# Reshaping a nanobody against an Oceanospirillaceae dehydrogenase

The target is a dehydrogenase from Oceanospirillaceae.

Target sequence: MSERLNDLTQRLHQVGERLRKAQPQSAGVISDEILHQLDQVIDQLREHSGAGYQEGHDWVVQIFTHLPQLNPVIDRDILWYFGGDCLHFLTDDEIALFQQLDEKEAEAESNGEDFDRTAEKARLSAAD

Starting nanobody sequence: QVQLVESGGGLVQSGDSLRLSCTASGRIDSIVAAGWYRQAPGKRRELVADILSDFVIDYADSVKGRFTISRDNTKDTVYLQMNSLKPEDTAVYYCNARFNGSRRGYWGKGTQVTVSS

Backbone model:
């Protein structure tokens, strides 16, 4: 819901900060256009614009398709949140992890309980 | 099975240097992203430094200018050069790495760094 949207937007903001910091050393790999497009996605998501999810999805796919050296900057949660073609970049184990995480969050909400997504993700990721 | 083994920890005095190494075994593919984390007693594990590509590198504010992360994919090894060590750097240091084609990131078992005043 809004916590999911806030988490996505915060993670994208952090991606933008990492890319800006690295841009001078990137030899043109990180262009102003890539950063501008990301800023627009973040603004649209914060405004609850319907275009924000589609443009964010397409921005991430562009990175994985054309700028794969930047793939590690993209949080795996971002891939999960956008879905669609982004899911092709997740492994089956990662998808299972995120599905389980979402199920636990839904159960906590159903019970009126607090849910610490970061702590639970860390706990589930430690399991082989 | 992939394993990450940290080494280079120890007991040193304030102002000393240490170099931590994290070597992957059971892996053919190159490291695509790696990081060093630390956990002091009673505290949460925190990021110290990460290297996400040859030009996407970051450090915690508390270690900037003193610590340097690097990697050597020909040796499947990630390094953390720690200079000007302080007692507040005392912690168990953990390596985390993701490999090309890997399902997930992997954690090492940790190496103790203790800095006496």
């Amino acid at each position: 819901m809004s916590e999911r949207l806030n988490d996505l937007t915060q993670r994208l903001h952090q991606v933008g900060e990492r890319l800006r910091k690295a841009q001078p050393q990137s030899a043109g790999v990180i262009s102003d256009e890539i950063l501008h497009q990301l800023d627009q996605v973040i603004d649209q998501l914060r405004e609850h614009s319907g275009a924000g999810y589609q443009e964010g999805h397409d921005w991430v796919v562009q990175i994985f398709t054309h700028l794969p050296q930047l793939n590690p900057v993209i949080d795996r949660d971002i891939l999960w949140y956008f879905g669609g073609d982004c899911l092709h970049f997740l492994t089956d184990d990662e998808i299972a992890l995120f599905q389980q995480l979402d199920e636990k969050e839904a159960e906590a909400e159903s019970n009126g309980e607090d849910f610490d997504r970061t702590a639970e993700k860390a706990r589930l990721s430690a399991a082989d | 099975q992939v394993q990450l083994v940290e080494s280079g920890g120890g007991l040193v005095q304030s102002g000393d240097s240490l170099r931590l190494s994290c070597t992957a075994s059971g892996r053919i593919d190159s490291i695509v992203a790696a990081g060093w984390y630390r956990q002091a007693p009673g505290k949460r594990r925190e990021l110290v430094a990460d290297i996400l590509s040859d030009f996407v590198i970051d450090y915690a504010d508390s270690v900037k200018g003193r610590f340097t992360i690097s990697r050597d994919n020909t040796k499947d090894t990630v390094y953390l050069q720690m200079n000007s060590l302080k007692p507040e750097d005392t912690a168990v240091y953990y390596c985390n790495a993701r490999f090309n084609g890997s399902r997930r990131g992997y954690w090492g078992k940790g190496t103790q760094v203790t800095v006496s005043s």

Every structure and binding effect described here is computed rather than measured.

## CDR3 near the target's Thr91

The first step changes the binder's Ser102 to Asn and Arg103 to Trp (numbering runs sequentially along each chain). Ser102 has no lasting contact with the target, while Arg103 rests against target Thr91. This variant's affinity probably rises above that of the starting design.

Trp103 lies against target Glu94 and Leu97, Asn102 stays free, and the binder's Arg98 is no longer close to the like charge of target Arg76. The broad indole ring plausibly buries more surface than a flexible arginine, although the two substitutions are not tested separately. Both enter the parent sequence, the best design so far, on which each new step builds.

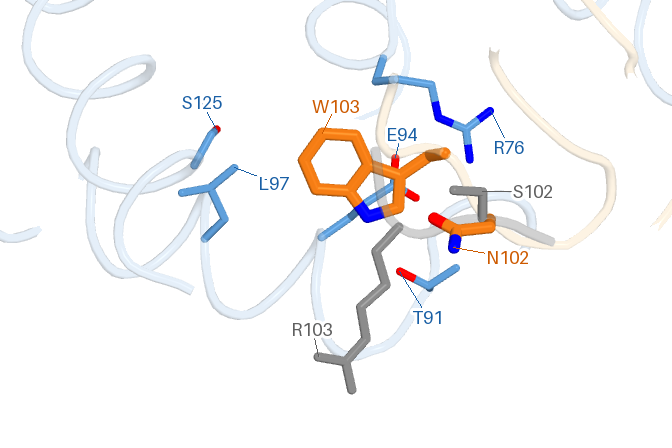
Arg103 to Trp and Ser102 to Asn, with the old binder laid onto the new pose, showing old side chains in gray, new ones in orange and target residues, including Thr91, Glu94 and Leu97, in blue. These views use one predicted model apiece and draw its polar contacts as dashes; a bond that most other predictions lack is treated as absent in the text.

## CDR2 and the target's Arg18 helix

Next, the binder's Asp50 and Asp58 both change to Gly. Asp50 forms a salt bridge with target Arg18, and Asp58 both touches and pairs with target Lys21. We'd expect binding to be far weaker than the parent's.

The variant has no reliable placement on the target, so its contacts cannot be read. Glycine removes the negative charges facing this basic patch and also loosens the backbone, and either effect could contribute.

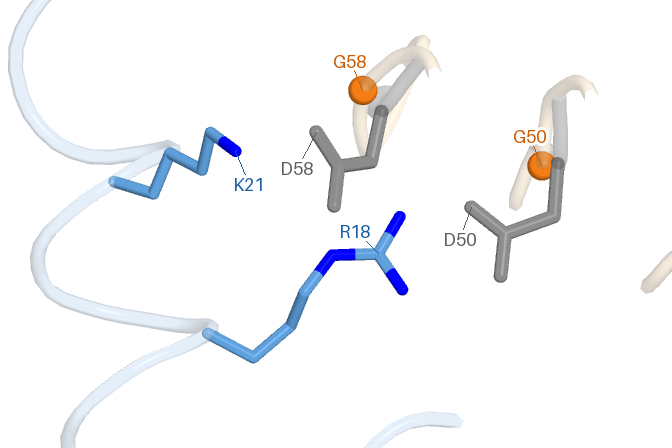
Asp50 to Gly and Asp58 to Gly, laid onto the parent's pose beside target Arg18 and Lys21.

Another step combines Phe55 to Arg with Arg98 to Lys. The binder's Phe55 nestles among target Gln25, Ser26, Val29, Ile30, Gln69 and Leu70, while its Arg98 hydrogen-bonds to the backbone of target Pro72. Together, the changes sharply decrease predicted affinity.

No convincing bound arrangement emerges. Placing a charge among valine, isoleucine and leucine side chains is a likely cost, though this pair alone cannot assign the blame.

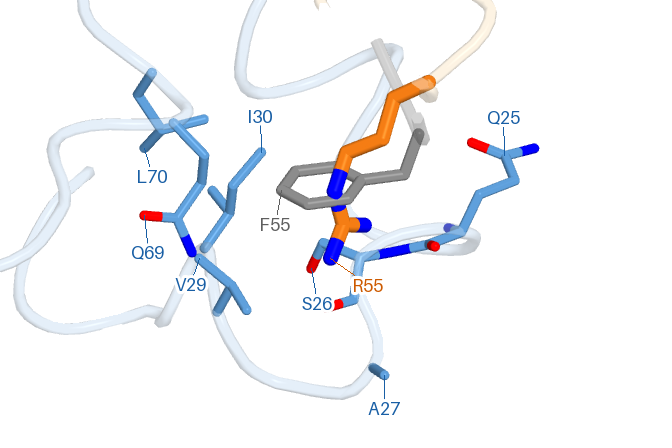
Phe55 to Arg, laid onto the parent's pose among target Gln25, Val29, Ile30 and Leu70.

The binder's Val56, which fits against target Arg18, Ala22 and Val73, now changes to Tyr. Once tyrosine is in the sequence, affinity is expected to be much lower.

The binding position becomes uncertain, and here a single substitution is responsible. Valine seems to fill a tight space against the target's helices, where a long aromatic side chain would push the surfaces apart.

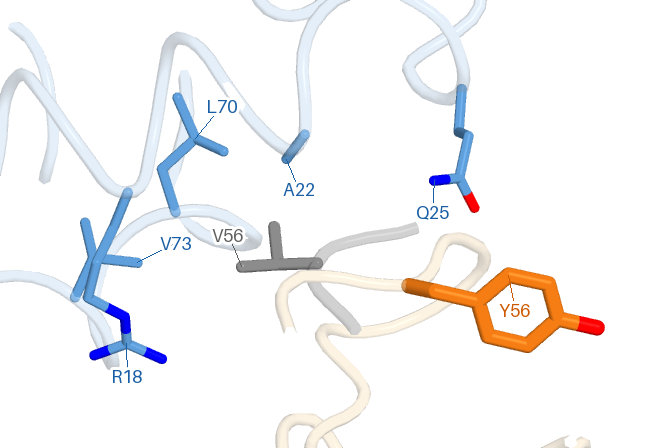
Val56 to Tyr, with target Arg18, Ala22, Leu70 and Val73.

Asp50 to Asn comes next, together with Leu52 to Phe. In the parent, Asp50 pairs with target Arg18, and Leu52 leans on that same arginine and on target Val73. This mutant should, by prediction, bind far less avidly than the parent.

The model cannot place it with confidence. Asparagine keeps aspartate's shape but drops its charge, and phenylalanine keeps leucine's greasiness but adds bulk, so the cause could be a lost salt bridge, crowding or both.

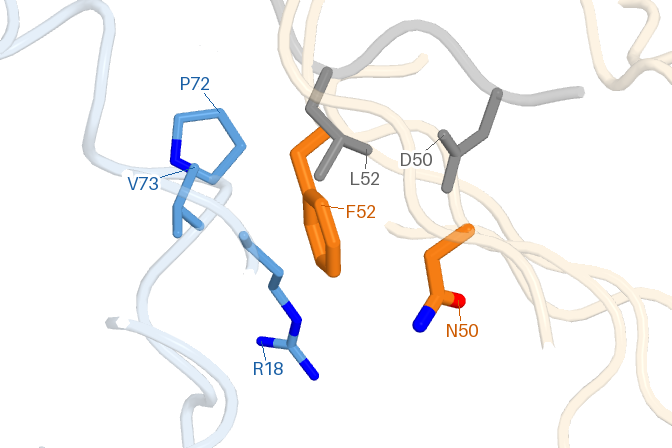
Leu52 to Phe and Asp50 to Asn, with target Arg18, Pro72 and Val73.

The following step changes Phe55 to Thr and Asp58 to Trp, replacing the binder's ring beside target Val29, Ile30 and Leu70 and its charge partner for target Lys21. The variant's affinity probably sinks far below the parent's.

There is no dependable complex to inspect. Threonine is likely too short to cover the surface that phenylalanine spans, and tryptophan cannot form a salt bridge.

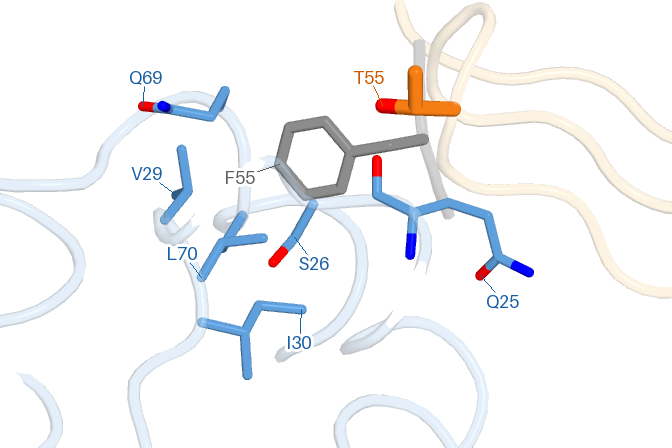
Phe55 to Thr, laid onto the parent's pose near target Ser26, Val29, Ile30 and Leu70.

The same binder positions then take Phe55 to Ser and Asp58 to Tyr, again altering the contacts around target Ile30 and Lys21. For this pair, we'd expect much weaker binding than the parent's.

The nanobody again finds no well-defined seat. Serine offers even less nonpolar surface than threonine, and tyrosine's hydroxyl is a poor stand-in for a carboxylate, so the same explanation may apply.

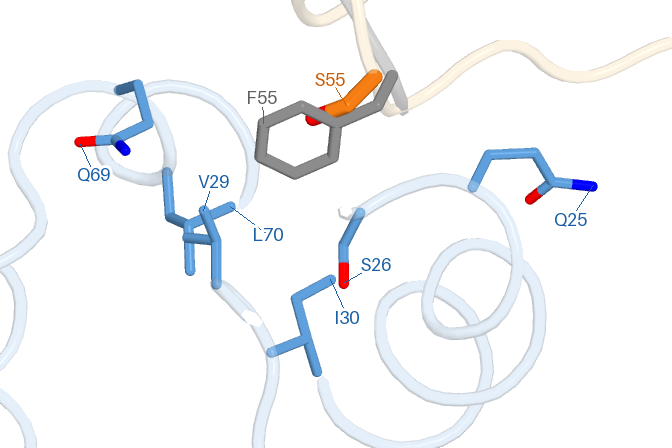
Phe55 to Ser, laid onto the parent's pose near target Gln25, Val29, Ile30 and Leu70.

## CDR3 and its surroundings near the target's Leu97

In CDR3, the next substitutions are Gly101 to His and Arg104 to Phe. Gly101 has no regular partner, and Arg104 makes a salt bridge with target Asp128. The combined change increases the binder's predicted affinity.

Phe104 settles against target Asp93, Glu94, Leu97 and Ser125, while His101 only grazes target Thr91. Elsewhere, the binder's Ala33 meets target Pro72, its Asp58 takes over target Arg18 from its Asp50 and Leu52, and its Phe55 loses touch with target Gln69. Burying a ring against leucine may be worth more than an exposed salt bridge, though His101 could contribute too. Both substitutions join the parent sequence.

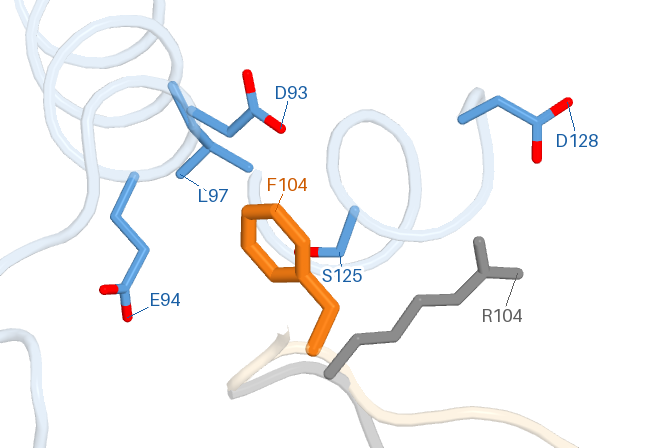
Arg104 to Phe, with target Asp93, Glu94, Leu97, Ser125 and Asp128.

Arg98 to Lys now returns on its own. In the current parent, Arg98 holds no stable contact with the target. With lysine in place, affinity is predicted to be higher.

Lys98 has no steady partner either, so its own contacts don't explain the gain. The effect may be indirect, since target Arg18 shifts back from the binder's Asp58 to its Asp50 and Leu52. Lys98 is carried forward. The result also points to Phe55 to Arg as the likelier problem in the earlier pair, although the parent has since changed.

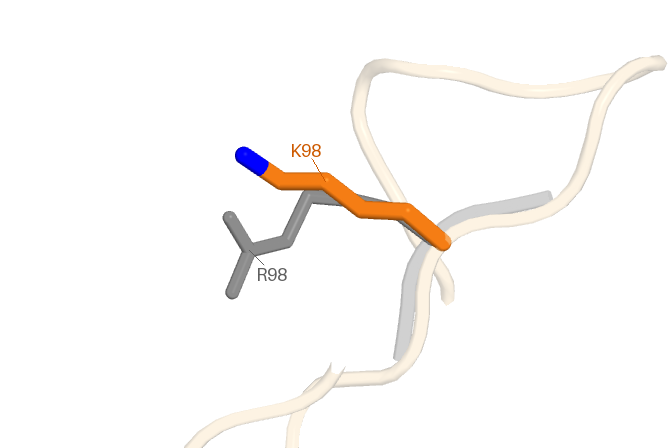
Arg98 to Lys, with no target residue near enough to draw.

The next step pairs Asp29 to Phe in CDR1 with Asn100 to Ser in CDR3. Asp29 makes no persistent contact, and Asn100 just brushes target Thr91. The mutant is expected to bind less avidly than the parent.

Neither new side chain engages the target. The binder's Ala33 also slips off target Pro72, and its Trp103 off target Glu94. One or both of the old residues may help shape the loops that do the binding.

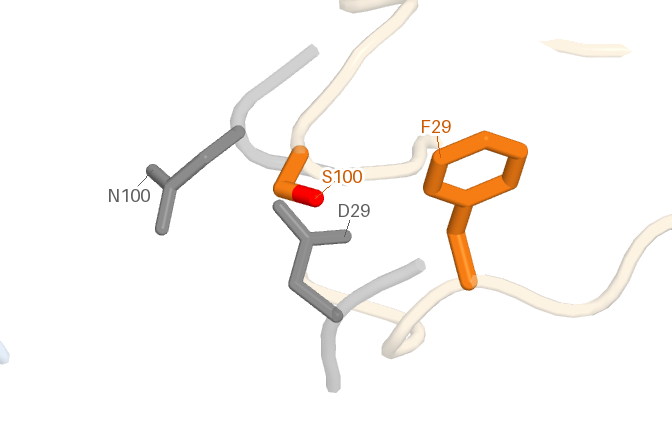
Asn100 to Ser and Asp29 to Phe, with no target residue near enough to draw.

## The aromatic side chains of CDR2 and CDR3

Phe55 to Trp is tried alongside Asp58 to Gly. The binder's Phe55 still occupies the patch around target Val29, Ile30 and Leu70, and its Asp58 still pairs with target Lys21. Affinity probably falls far below that of the parent sequence.

No trustworthy binding geometry results. Tryptophan may be too large for the patch, but the missing aspartate could also account for the loss.

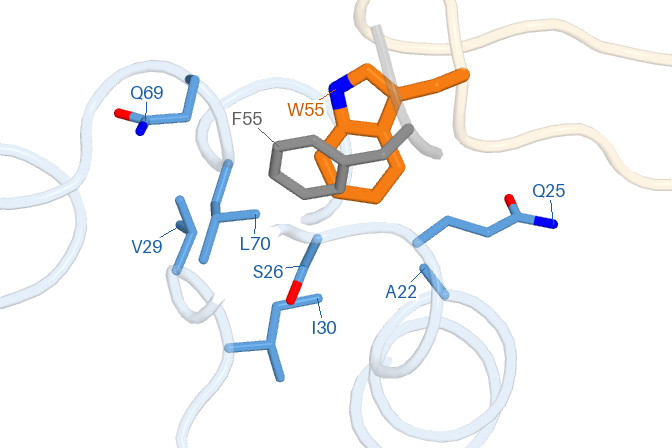
Phe55 to Trp, with target Ala22, Gln25, Val29, Ile30 and Leu70.

Then come Asp58 to Trp and Trp103 to Asn. The binder's Asp58 bridges to target Lys21, and its Trp103 by now lies across target Asn71, Pro72, Arg76 and Glu94. We'd expect this variant to bind far more weakly than the parent.

Trp58 leans on target Arg18 but loses the salt bridge, Asn103 finds no steady partner, and the binder's Ala33 leaves target Pro72. Both substitutions plausibly cost something. Still, this variant can be placed on the target, whereas the one combining Trp58 with Thr55 cannot, which hints that Phe55 helps anchor the nanobody.

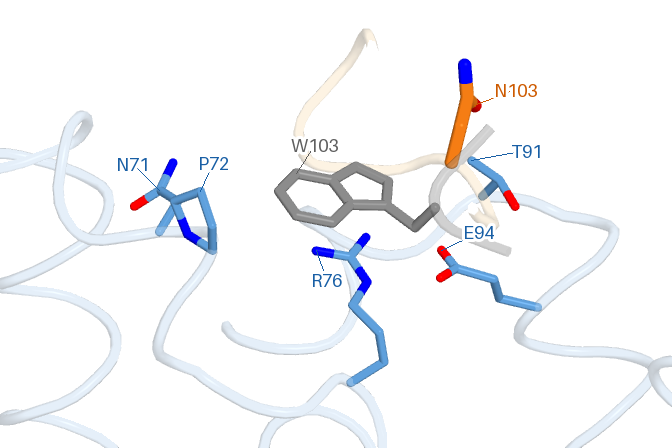
Trp103 to Asn, with target Asn71, Pro72, Arg76 and Glu94.

Another step makes Leu52 to Val and Phe104 to Tyr in the binder. Leu52 touches target Arg18, Pro72 and Val73, and Phe104 covers target Asp93, Glu94, Leu97 and Ser125. These changes greatly reduce computed affinity.

Val52 no longer reaches target Arg18, and Tyr104 loses target Asp93 and Glu94. The binder's Ser53 gains contact with target Gln69, including a hydrogen bond to its backbone, but this evidently does not compensate. Valine may be too short, and tyrosine's hydroxyl may nudge the ring out of place.

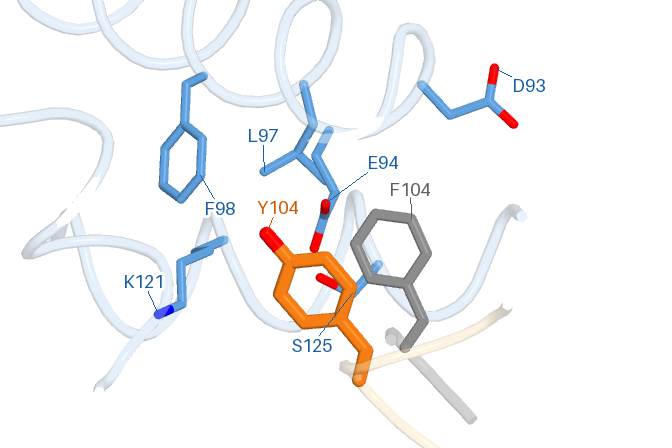
Phe104 to Tyr, with target Asp93, Glu94, Leu97, Phe98, Lys121 and Ser125.

Val32 to Trp in CDR1 is next, combined with Phe104 to His. The binder's Val32 lightly touches target Pro72, while its Phe104 sits on the patch around target Leu97. With both substitutions present, modelled affinity is much lower.

Trp32 reaches target Asn71, but the binder's Trp103 loses that same contact, and His104 merely skims target Ser125. The smaller, more polar histidine seems unable to replace phenylalanine's packing, and the two tryptophans may compete for space.

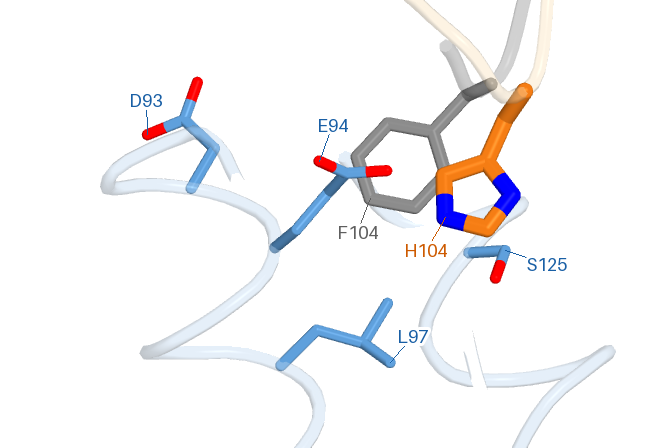
Phe104 to His, with target Asp93, Glu94, Leu97 and Ser125.

## CDR2 beside the target's Ala22

The binder's Val56, in contact with target Ala22 and Val73, changes to Ile. The prediction is that this mutant should bind about as the parent does.

Ile56 keeps target Ala22 and loses target Val73. The site apparently accepts an extra carbon without benefit, though not a tyrosine ring. The parent sequence keeps valine.

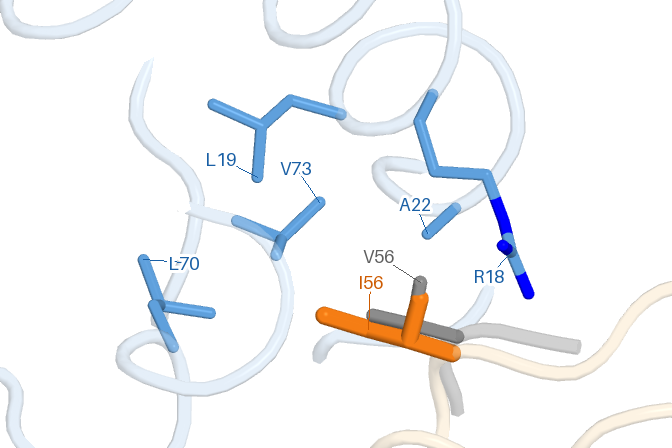
Val56 to Ile, with target Arg18, Leu19, Ala22 and Val73.

## The interface as a whole

The best design carries Arg98 to Lys, Gly101 to His, Ser102 to Asn, Arg103 to Trp and Arg104 to Phe, all in CDR3. It is predicted to bind far better than the starting nanobody, with a confidently modelled interface.

Final sequence: QVQLVESGGGLVQSGDSLRLSCTASGRIDSIVAAGWYRQAPGKRRELVADILSDFVIDYADSVKGRFTISRDNTKDTVYLQMNSLKPEDTAVYYCNAKFNHNWFGYWGKGTQVTVSS

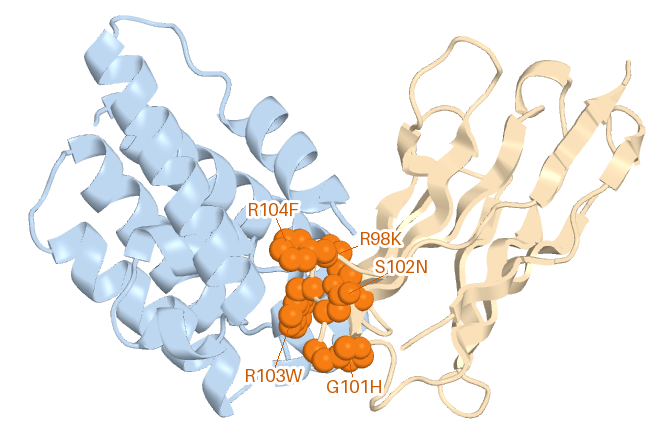
The whole final complex, with the target in pale blue, the binder in pale orange and the side chains that differ from the start as orange spheres.

In CDR2, the predictions favor acidic side chains at binder positions 50 and 58, facing target Arg18 and Lys21. They also favor closely sized nonpolar ones: leucine at 52 against target Pro72 and Val73, phenylalanine at 55 against target Val29, Ile30 and Leu70, and valine or isoleucine at 56 beside target Ala22. In CDR3, they favor tryptophan at 103, spanning target Pro72 and Glu94, and phenylalanine at 104 on target Leu97, with lysine preferred to arginine at binder position 98.

They disfavor a bulky ring at binder position 56. They also disfavor removing the CDR2 aspartates, resizing the binder's Leu52 or replacing its rings at 55, 103 and 104, even with other aromatics, although those lessons rest on paired substitutions.